Designing a nanobody against a Bacillota polyketide cyclase

The target is a polyketide cyclase from Bacillota, possibly a single domain of it: MVSVSTFAEFDCDIKYVWQAVTSLTDYSWRSGIKNIIIGKDNKQFDEHTKDGFVTHFKITKFKPYDFYEFDMENDNLTGRWKGKFIFSGGRTFVEFTEEASAKKFYIKPFLKAYLKSQQKIYIADLKKKLEKYSHRRNKK

The starting nanobody, numbered sequentially along its chain: QVQLVESGGGLVQPGGRLRLSCAASGFTDDDYAIQWYRQSPGTERELVAAIIISSGRMDYGDSVKGRFTISRDNAKTTVYLEMNSLKPEDTATYYCSAFASMRRYWGRGTQVTVSS

Predicted starting complex, target first:
Amino acid sequence: MVSVSTFAEFDCDIKYVWQAVTSLTDYSWRSGIKNIIIGKDNKQFDEHTKDGFVTHFKITKFKPYDFYEFDMENDNLTGRWKGKFIFSGGRTFVEFTEEASAKKFYIKPFLKAYLKSQQKIYIADLKKKLEKYSHRRNKK
Amino acid sequence: QVQLVESGGGLVQPGGRLRLSCAASGFTDDDYAIQWYRQSPGTERELVAAIIISSGRMDYGDSVKGRFTISRDNAKTTVYLEMNSLKPEDTATYYCSAFASMRRYWGRGTQVTVSS
Repeated sequence: MVSVSTFAEFDCDIKYVWQAVTSLTDYSWRSGIKNIIIGKDNKQFDEHTKDGFVTHFKITKFKPYDFYEFDMENDNLTGRWKGKFIFSGGRTFVEFTEEASAKKFYIKPFLKAYLKSQQKIYIADLKKKLEKYSHRRNKK
Repeated sequence: QVQLVESGGGLVQPGGRLRLSCAASGFTDDDYAIQWYRQSPGTERELVAAIIISSGRMDYGDSVKGRFTISRDNAKTTVYLEMNSLKPEDTATYYCSAFASMRRYWGRGTQVTVSS
């Protein structure tokens, strides 16, 4: 079991951060994602990467503008992702935590560095996505 | 670019032995793992043995424990699978696989046939 967390701050309204993170249809801003296939009742979805990996997700908690949680599973790992969202002082703060276990012993040495790298890429992509909603550009 | 070349397969009688080799090259990663998988027609690939190159940590599938040994040379460029006490059910195509940075690479495979 490895756990990685990241904190980030966005100069925009929480609704834009929440919508970007939780949307299952607006994902073109994410590096490496080919498509997302939505399952029954919108509580399950599969991410297909450009590398050919498929990861299965199940939403376990959905509290708008507050908390988002899902389980994940693919050939290499099982895990859980948690997002906490707070709006304060005109800015949105997030804490994203990912906990994962390797399915095979030879995967374990590579898992933590991989998760840290993926979180870094995700945050960078998200910041680019949300630049147009910064207080300098105000929503319309 | 990662290259994996298997050799050492062949025909052997039950109870015999073989040594497979996997020549691995083209890695830019500081560490990687090598696995042997096997597959008979109509089945999924089965993990046989794996080794983490930097640490030398290894493990085996239950059906081959005590009979097969994975090892590496001093240069860490070749990984071996020593197969002893071979049984007809060990007949398969044996594939070398590499795992680095959460990516997987496959060799072409080498045939092992255990038959009277």

Every structure and outcome here is a computed prediction, and nothing rests on a binding measurement.

1. What does Ala33Gly + Ser101Gly do to the starting design? Result: the mutant ranks far lower, with no reliable pose on the target. The binder's Ala33, in CDR1, rests against target Tyr106, while its Ser101, in CDR3, only grazes target Phe110. Glycines remove both side chains and may loosen the loops, though either mutation could be responsible. The starting design remains the parent, the best so far and the basis of the next mutant.

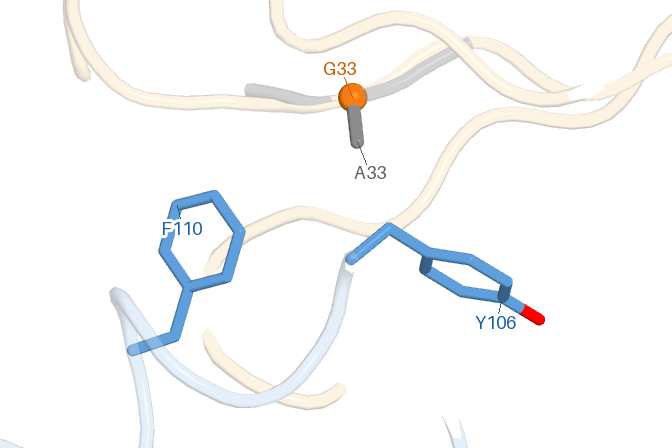
Ala33Gly laid onto the parent's pose by target Tyr106 and Phe110, with the old side chain gray, the new one orange and target residues blue. In every panel, a dashed line is a polar contact in that particular model; only those that persist from model to model count as bonds in the text.

2. How does Arg57Ala + Met102Tyr compare? Result: it scores below the parent. In CDR2, Arg57 lies against target Phe105, which alanine scarcely reaches. In CDR3, tyrosine keeps methionine's contacts with target Asn76, Ile107, Phe110, Leu111 and Tyr114. Reduced packing or a hydroxyl in a greasy site could explain the drop, and neither mutation is kept.

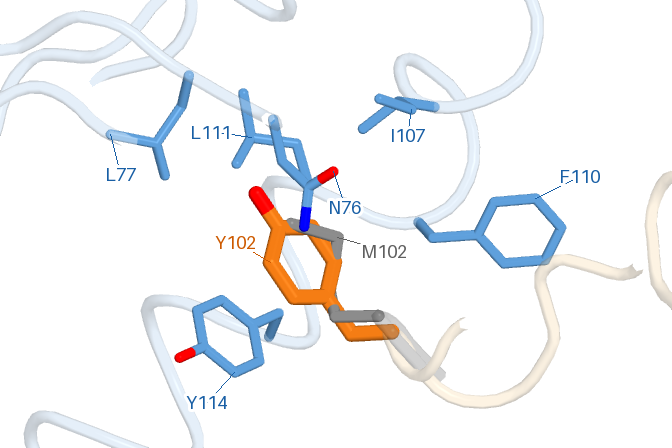
Met102Tyr with target Asn76, Leu77, Ile107, Phe110, Leu111 and Tyr114.

3. What about Asp59Thr, in CDR2? Result: the mutation is computed to be unfavorable and is dropped. Threonine meets target Phe105 as aspartate does, but the binder's framework Leu47 loses touch with target Lys104. Removing a negative charge near that lysine may be the cost, although no salt bridge is seen in the parent.

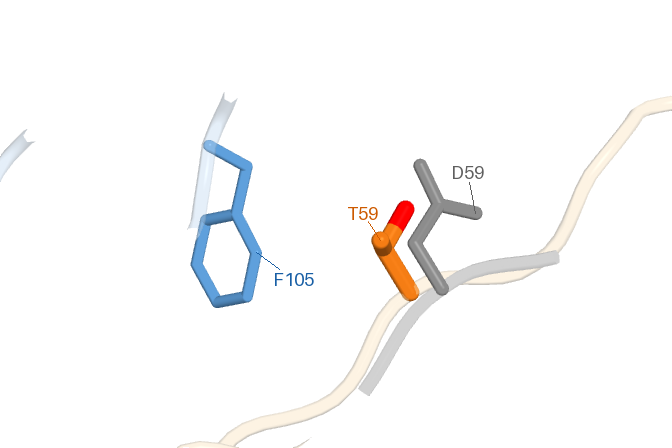
Asp59Thr beside target Phe105.

4. How does Ile52Ser + Phe99Lys fare? Result: this pair ranks much worse and has no dependable docking pose, so the parent stays. The binder's Ile52, in CDR2, covers target Phe105, Tyr106 and Pro109, and its Phe99, in CDR3, meets target Asn76, Tyr106, Ile107 and Phe110. A small polar group and a charge probably suit this hydrophobic surface poorly, but their effects cannot be separated.

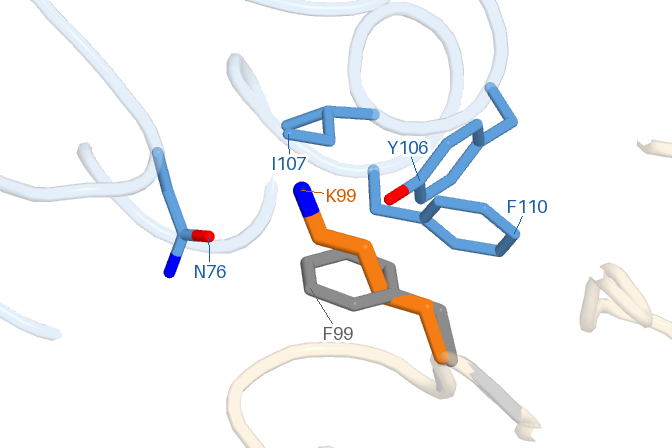
Phe99Lys laid onto the parent's pose, with target Asn76, Tyr106, Ile107 and Phe110.

5. What happens with Arg57His + Asp59Phe? Result: the mutant scores far below the parent and is discarded. Both original CDR2 side chains lean on target Phe105, whereas the mutant cannot be placed with confidence. Rings might seem natural partners for phenylalanine, but these may crowd it or lack useful charges that the originals supply.

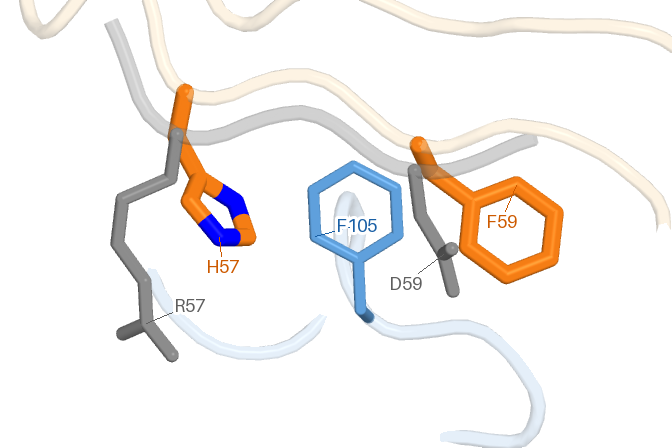
Arg57His + Asp59Phe around target Phe105.

6. Does Tyr32Phe, in CDR1, make a difference? Result: it ranks about level with the parent, which is retained. With or without its hydroxyl, the ring only brushes target Phe110, suggesting that this group contributes little.

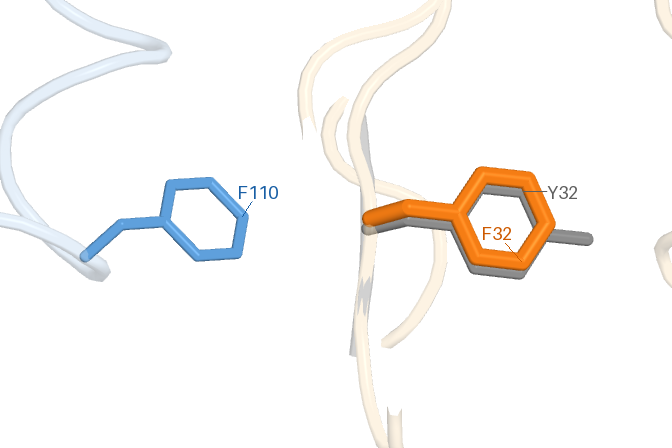
Tyr32Phe near target Phe110.

7. Where does Ser101Lys + Met102Phe, in CDR3, land? Result: it scores above the parent and replaces it. Phe102 keeps methionine's contacts and also reaches target Leu77, while Lys101, like serine, skims target Phe110. The binder's Asp31 eases away from Phe110. A rigid ring plausibly fills the hydrophobic site between the target's helix and strand more fully, but the gain belongs to the pair.

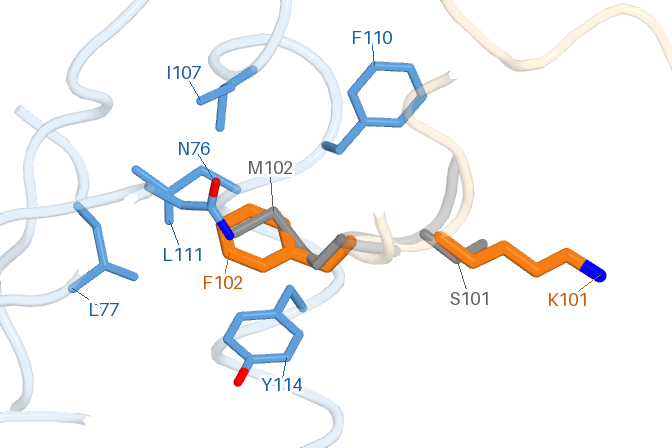
Ser101Lys + Met102Phe with target Asn76, Leu77, Ile107, Phe110, Leu111 and Tyr114.

8. What is the effect of Ala33Leu, in CDR1? Result: it is computed to be strongly unfavorable and is not kept. Alanine's methyl sits against target Tyr106, and with leucine no convincing pose emerges. Taken with the earlier glycine mutant, this suggests a snug space sized for alanine.

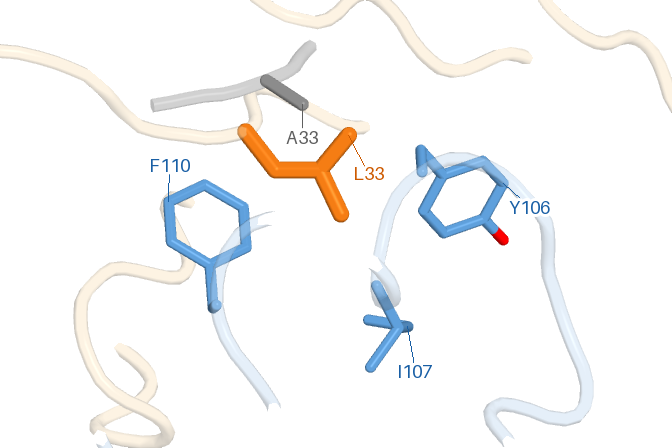
Ala33Leu with target Tyr106, Ile107 and Phe110.

9. How does Ala50Trp, in CDR2, rank? Result: far lower, leaving the parent in place. The binder's Ala50 is tucked against target Phe105 and Tyr106, and the tryptophan mutant has no trustworthy pose. Its bulky indole probably occupies room that the target's rings need.

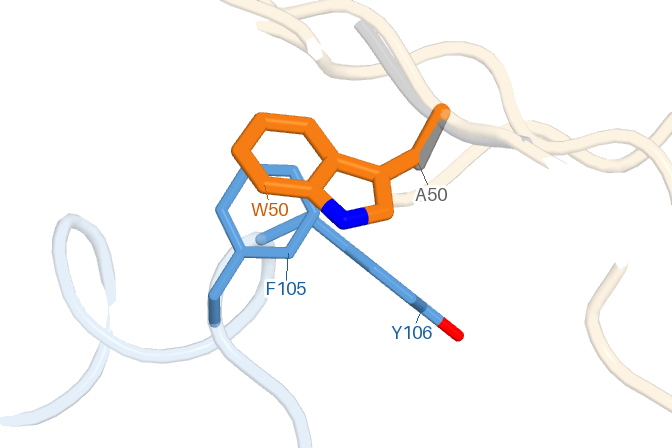
Ala50Trp laid onto the parent's pose, with target Phe105 and Tyr106.

10. What does Lys101Leu do in CDR3? Result: the mutant ranks much worse and is set aside. Lysine only grazes target Phe110, and leucine makes no lasting contact. The binder's Asp31 returns to Phe110, but its Arg104 loses a hydrogen bond that the parent makes to target Asn76. The large effect may therefore be indirect, through the way the loop sits.

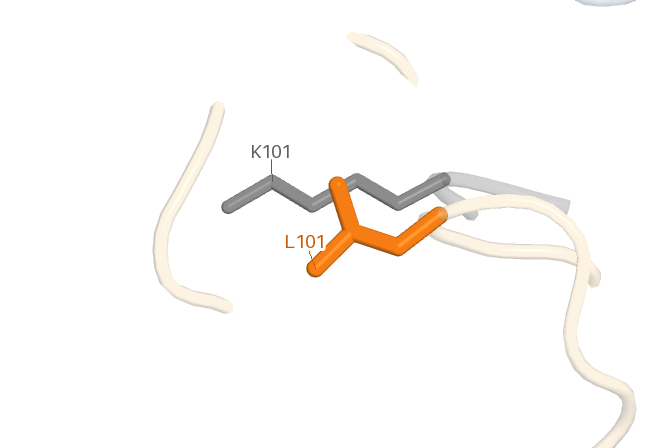
Lys101Leu, with no target residue close enough to draw.

11. What comes of Ile34Met + Ala100Tyr? Result: the pair is computed to be favorable, and this mutant becomes the parent. Neither position 34 in CDR1 nor position 100 in CDR3 holds a contact with the target, before or after. The contacts thus leave the gain unexplained, though either mutation might help support the binder's loops.

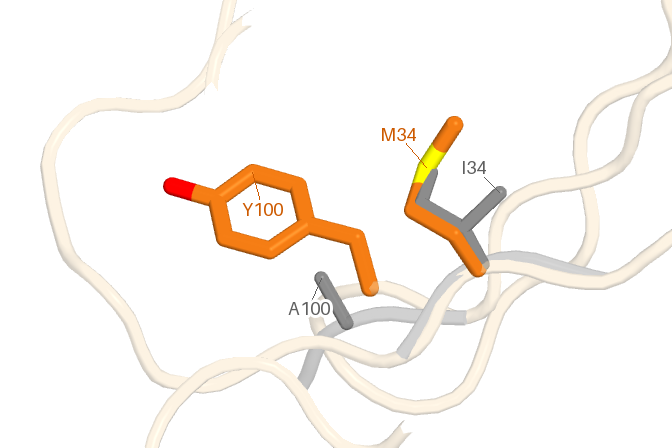
Ile34Met + Ala100Tyr, with no target residue near enough to show.

12. How does Asp31Lys, in CDR1, perform? Result: it ranks higher and is carried forward. Both side chains make only glancing contact with target Phe110, and no new salt bridge appears. Reversing the charge at this edge of the interface helps in the prediction, for reasons the contacts do not reveal.

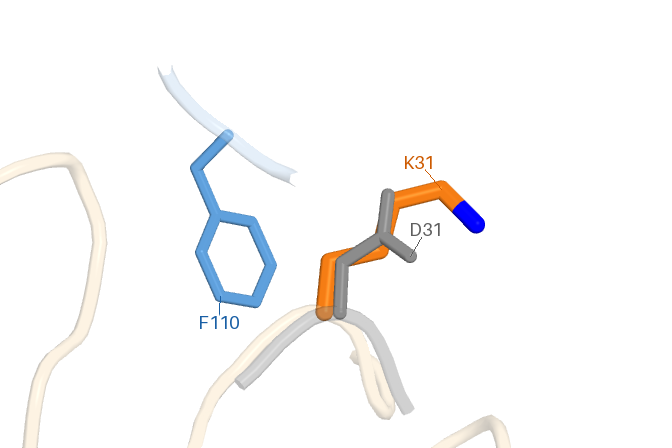
Asp31Lys near target Phe110.

13. What follows from Phe102Ile + Arg103Asn, in CDR3? Result: the mutant scores well below the parent, lacks a reliable pose and is dropped. In the parent, Phe102 fills its hydrophobic site and hydrogen-bonds through its backbone to target Asn76. The binder's Arg103 forms a salt bridge with target Asp51 and lies against target Phe53. Isoleucine is smaller than the ring and asparagine is short and neutral, so packing, charge pairing or both may suffer.

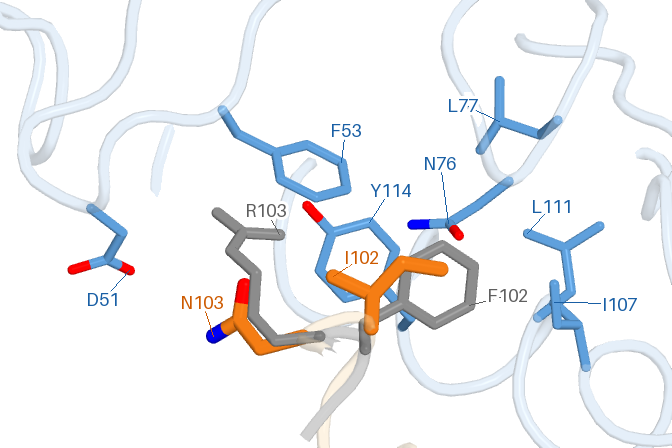
Phe102Ile + Arg103Asn with target Asp51, Phe53, Asn76, Leu77, Ile107, Leu111 and Tyr114.

14. How does Ala50Arg + Phe102Tyr compare? Result: it ranks far worse, with no credible pose, and the parent stands. Arginine puts length and charge where the binder's Ala50 meets target Phe105 and Tyr106, so crowding is plausible, as with tryptophan. Tyrosine adds a hydroxyl to the ring lying by target Leu77 and Leu111. Both mutants carrying Tyr102 rank lower, but neither tests it alone.

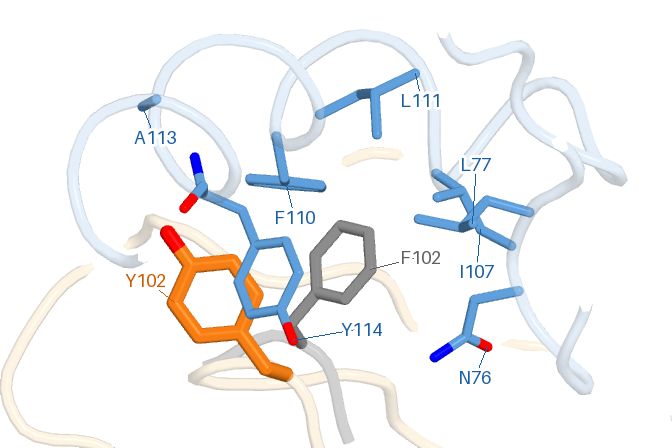
Phe102Tyr laid onto the parent's pose, with target Asn76, Leu77, Ile107, Phe110, Leu111, Ala113 and Tyr114.

15. What about Ala33Trp + Ile52Trp? Result: the combination is computed to be highly unfavorable and is not adopted. The binder's Ala33 and Ile52 both touch target Tyr106, with Ile52 also covering target Phe105 and Pro109. The mutant's placement is uncertain. The indoles likely overfill this space, in keeping with the effect of leucine alone at position 33.

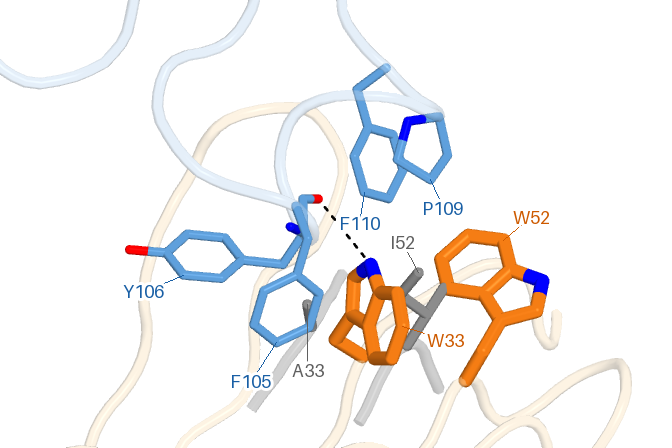
Ala33Trp + Ile52Trp with target Phe105, Tyr106, Pro109 and Phe110.

16. What does Phe99Trp change in CDR3? Result: the mutant ranks lower, so the parent is kept. Tryptophan retains the contacts with target Asn76, Tyr106, Ile107 and Phe110, but its neighbors adjust. The binder's Arg103 and Arg104 gain packing against target Asp51 and Tyr106, respectively. However, its Phe102 and Arg104 lose their hydrogen bonds to target Asn76, and Arg104 approaches the like-charged target Lys104. The larger ring seems to nudge the loop out of register.

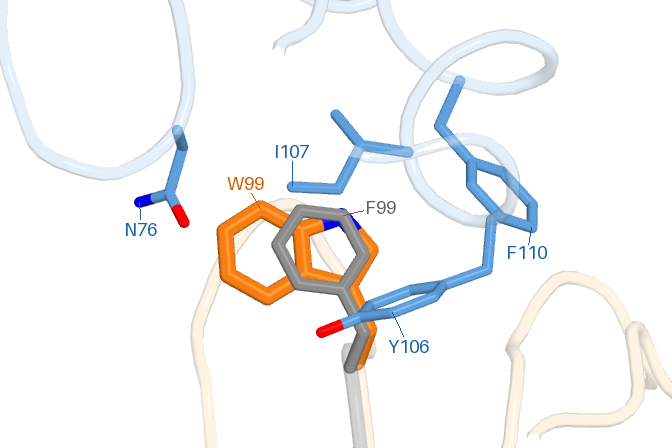
Phe99Trp with target Asn76, Tyr106, Ile107 and Phe110.

The best design is mutant 12, carrying Asp31Lys + Ile34Met + Ala100Tyr + Ser101Lys + Met102Phe. It ranks far above the start, and its interface is predicted with confidence.

Final sequence: QVQLVESGGGLVQPGGRLRLSCAASGFTDDKYAMQWYRQSPGTERELVAAIIISSGRMDYGDSVKGRFTISRDNAKTTVYLEMNSLKPEDTATYYCSAFYKFRRYWGRGTQVTVSS

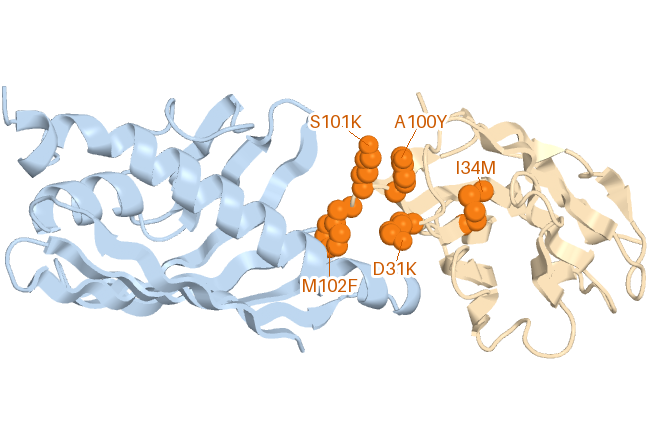
The whole final complex, with the target pale blue, the binder pale orange and side chains that differ from the start as orange spheres.

What does this target want from a binder? The predictions favor a close fit around its helical Phe105 and Tyr106. On the binder, that means small alanines at 33 and 50, a medium hydrophobic side chain at Ile52, and Arg57 and Asp59 beside the target's Phe105. The binder's Gln35 and Leu47 also cradle target Tyr106, and its Tyr37 hydrogen-bonds to it, though these three were never varied.

In CDR3, the predictions favor phenylalanines at 99 and 102 against the hydrophobic surface around target Ile107 and Phe110, with Phe102 extending to target Leu77, Leu111 and Tyr114. Polar contacts complete the modelled interface: binder Arg103 pairs with target Asp51, binder Arg104 hydrogen-bonds to target Asn76 and Tyr106, and the Phe102 backbone also bonds to that asparagine. The binder's Lys31, Lys101 and the Met34 and Tyr100 pair are favored despite little or no direct contact.

The predictions argue against extra bulk at binder positions 33, 50 and 99, leucine at 101 and threonine at 59. On evidence from paired mutations only, they also disfavor making 52 and 99 polar or giving up the arginines at 57 and 103.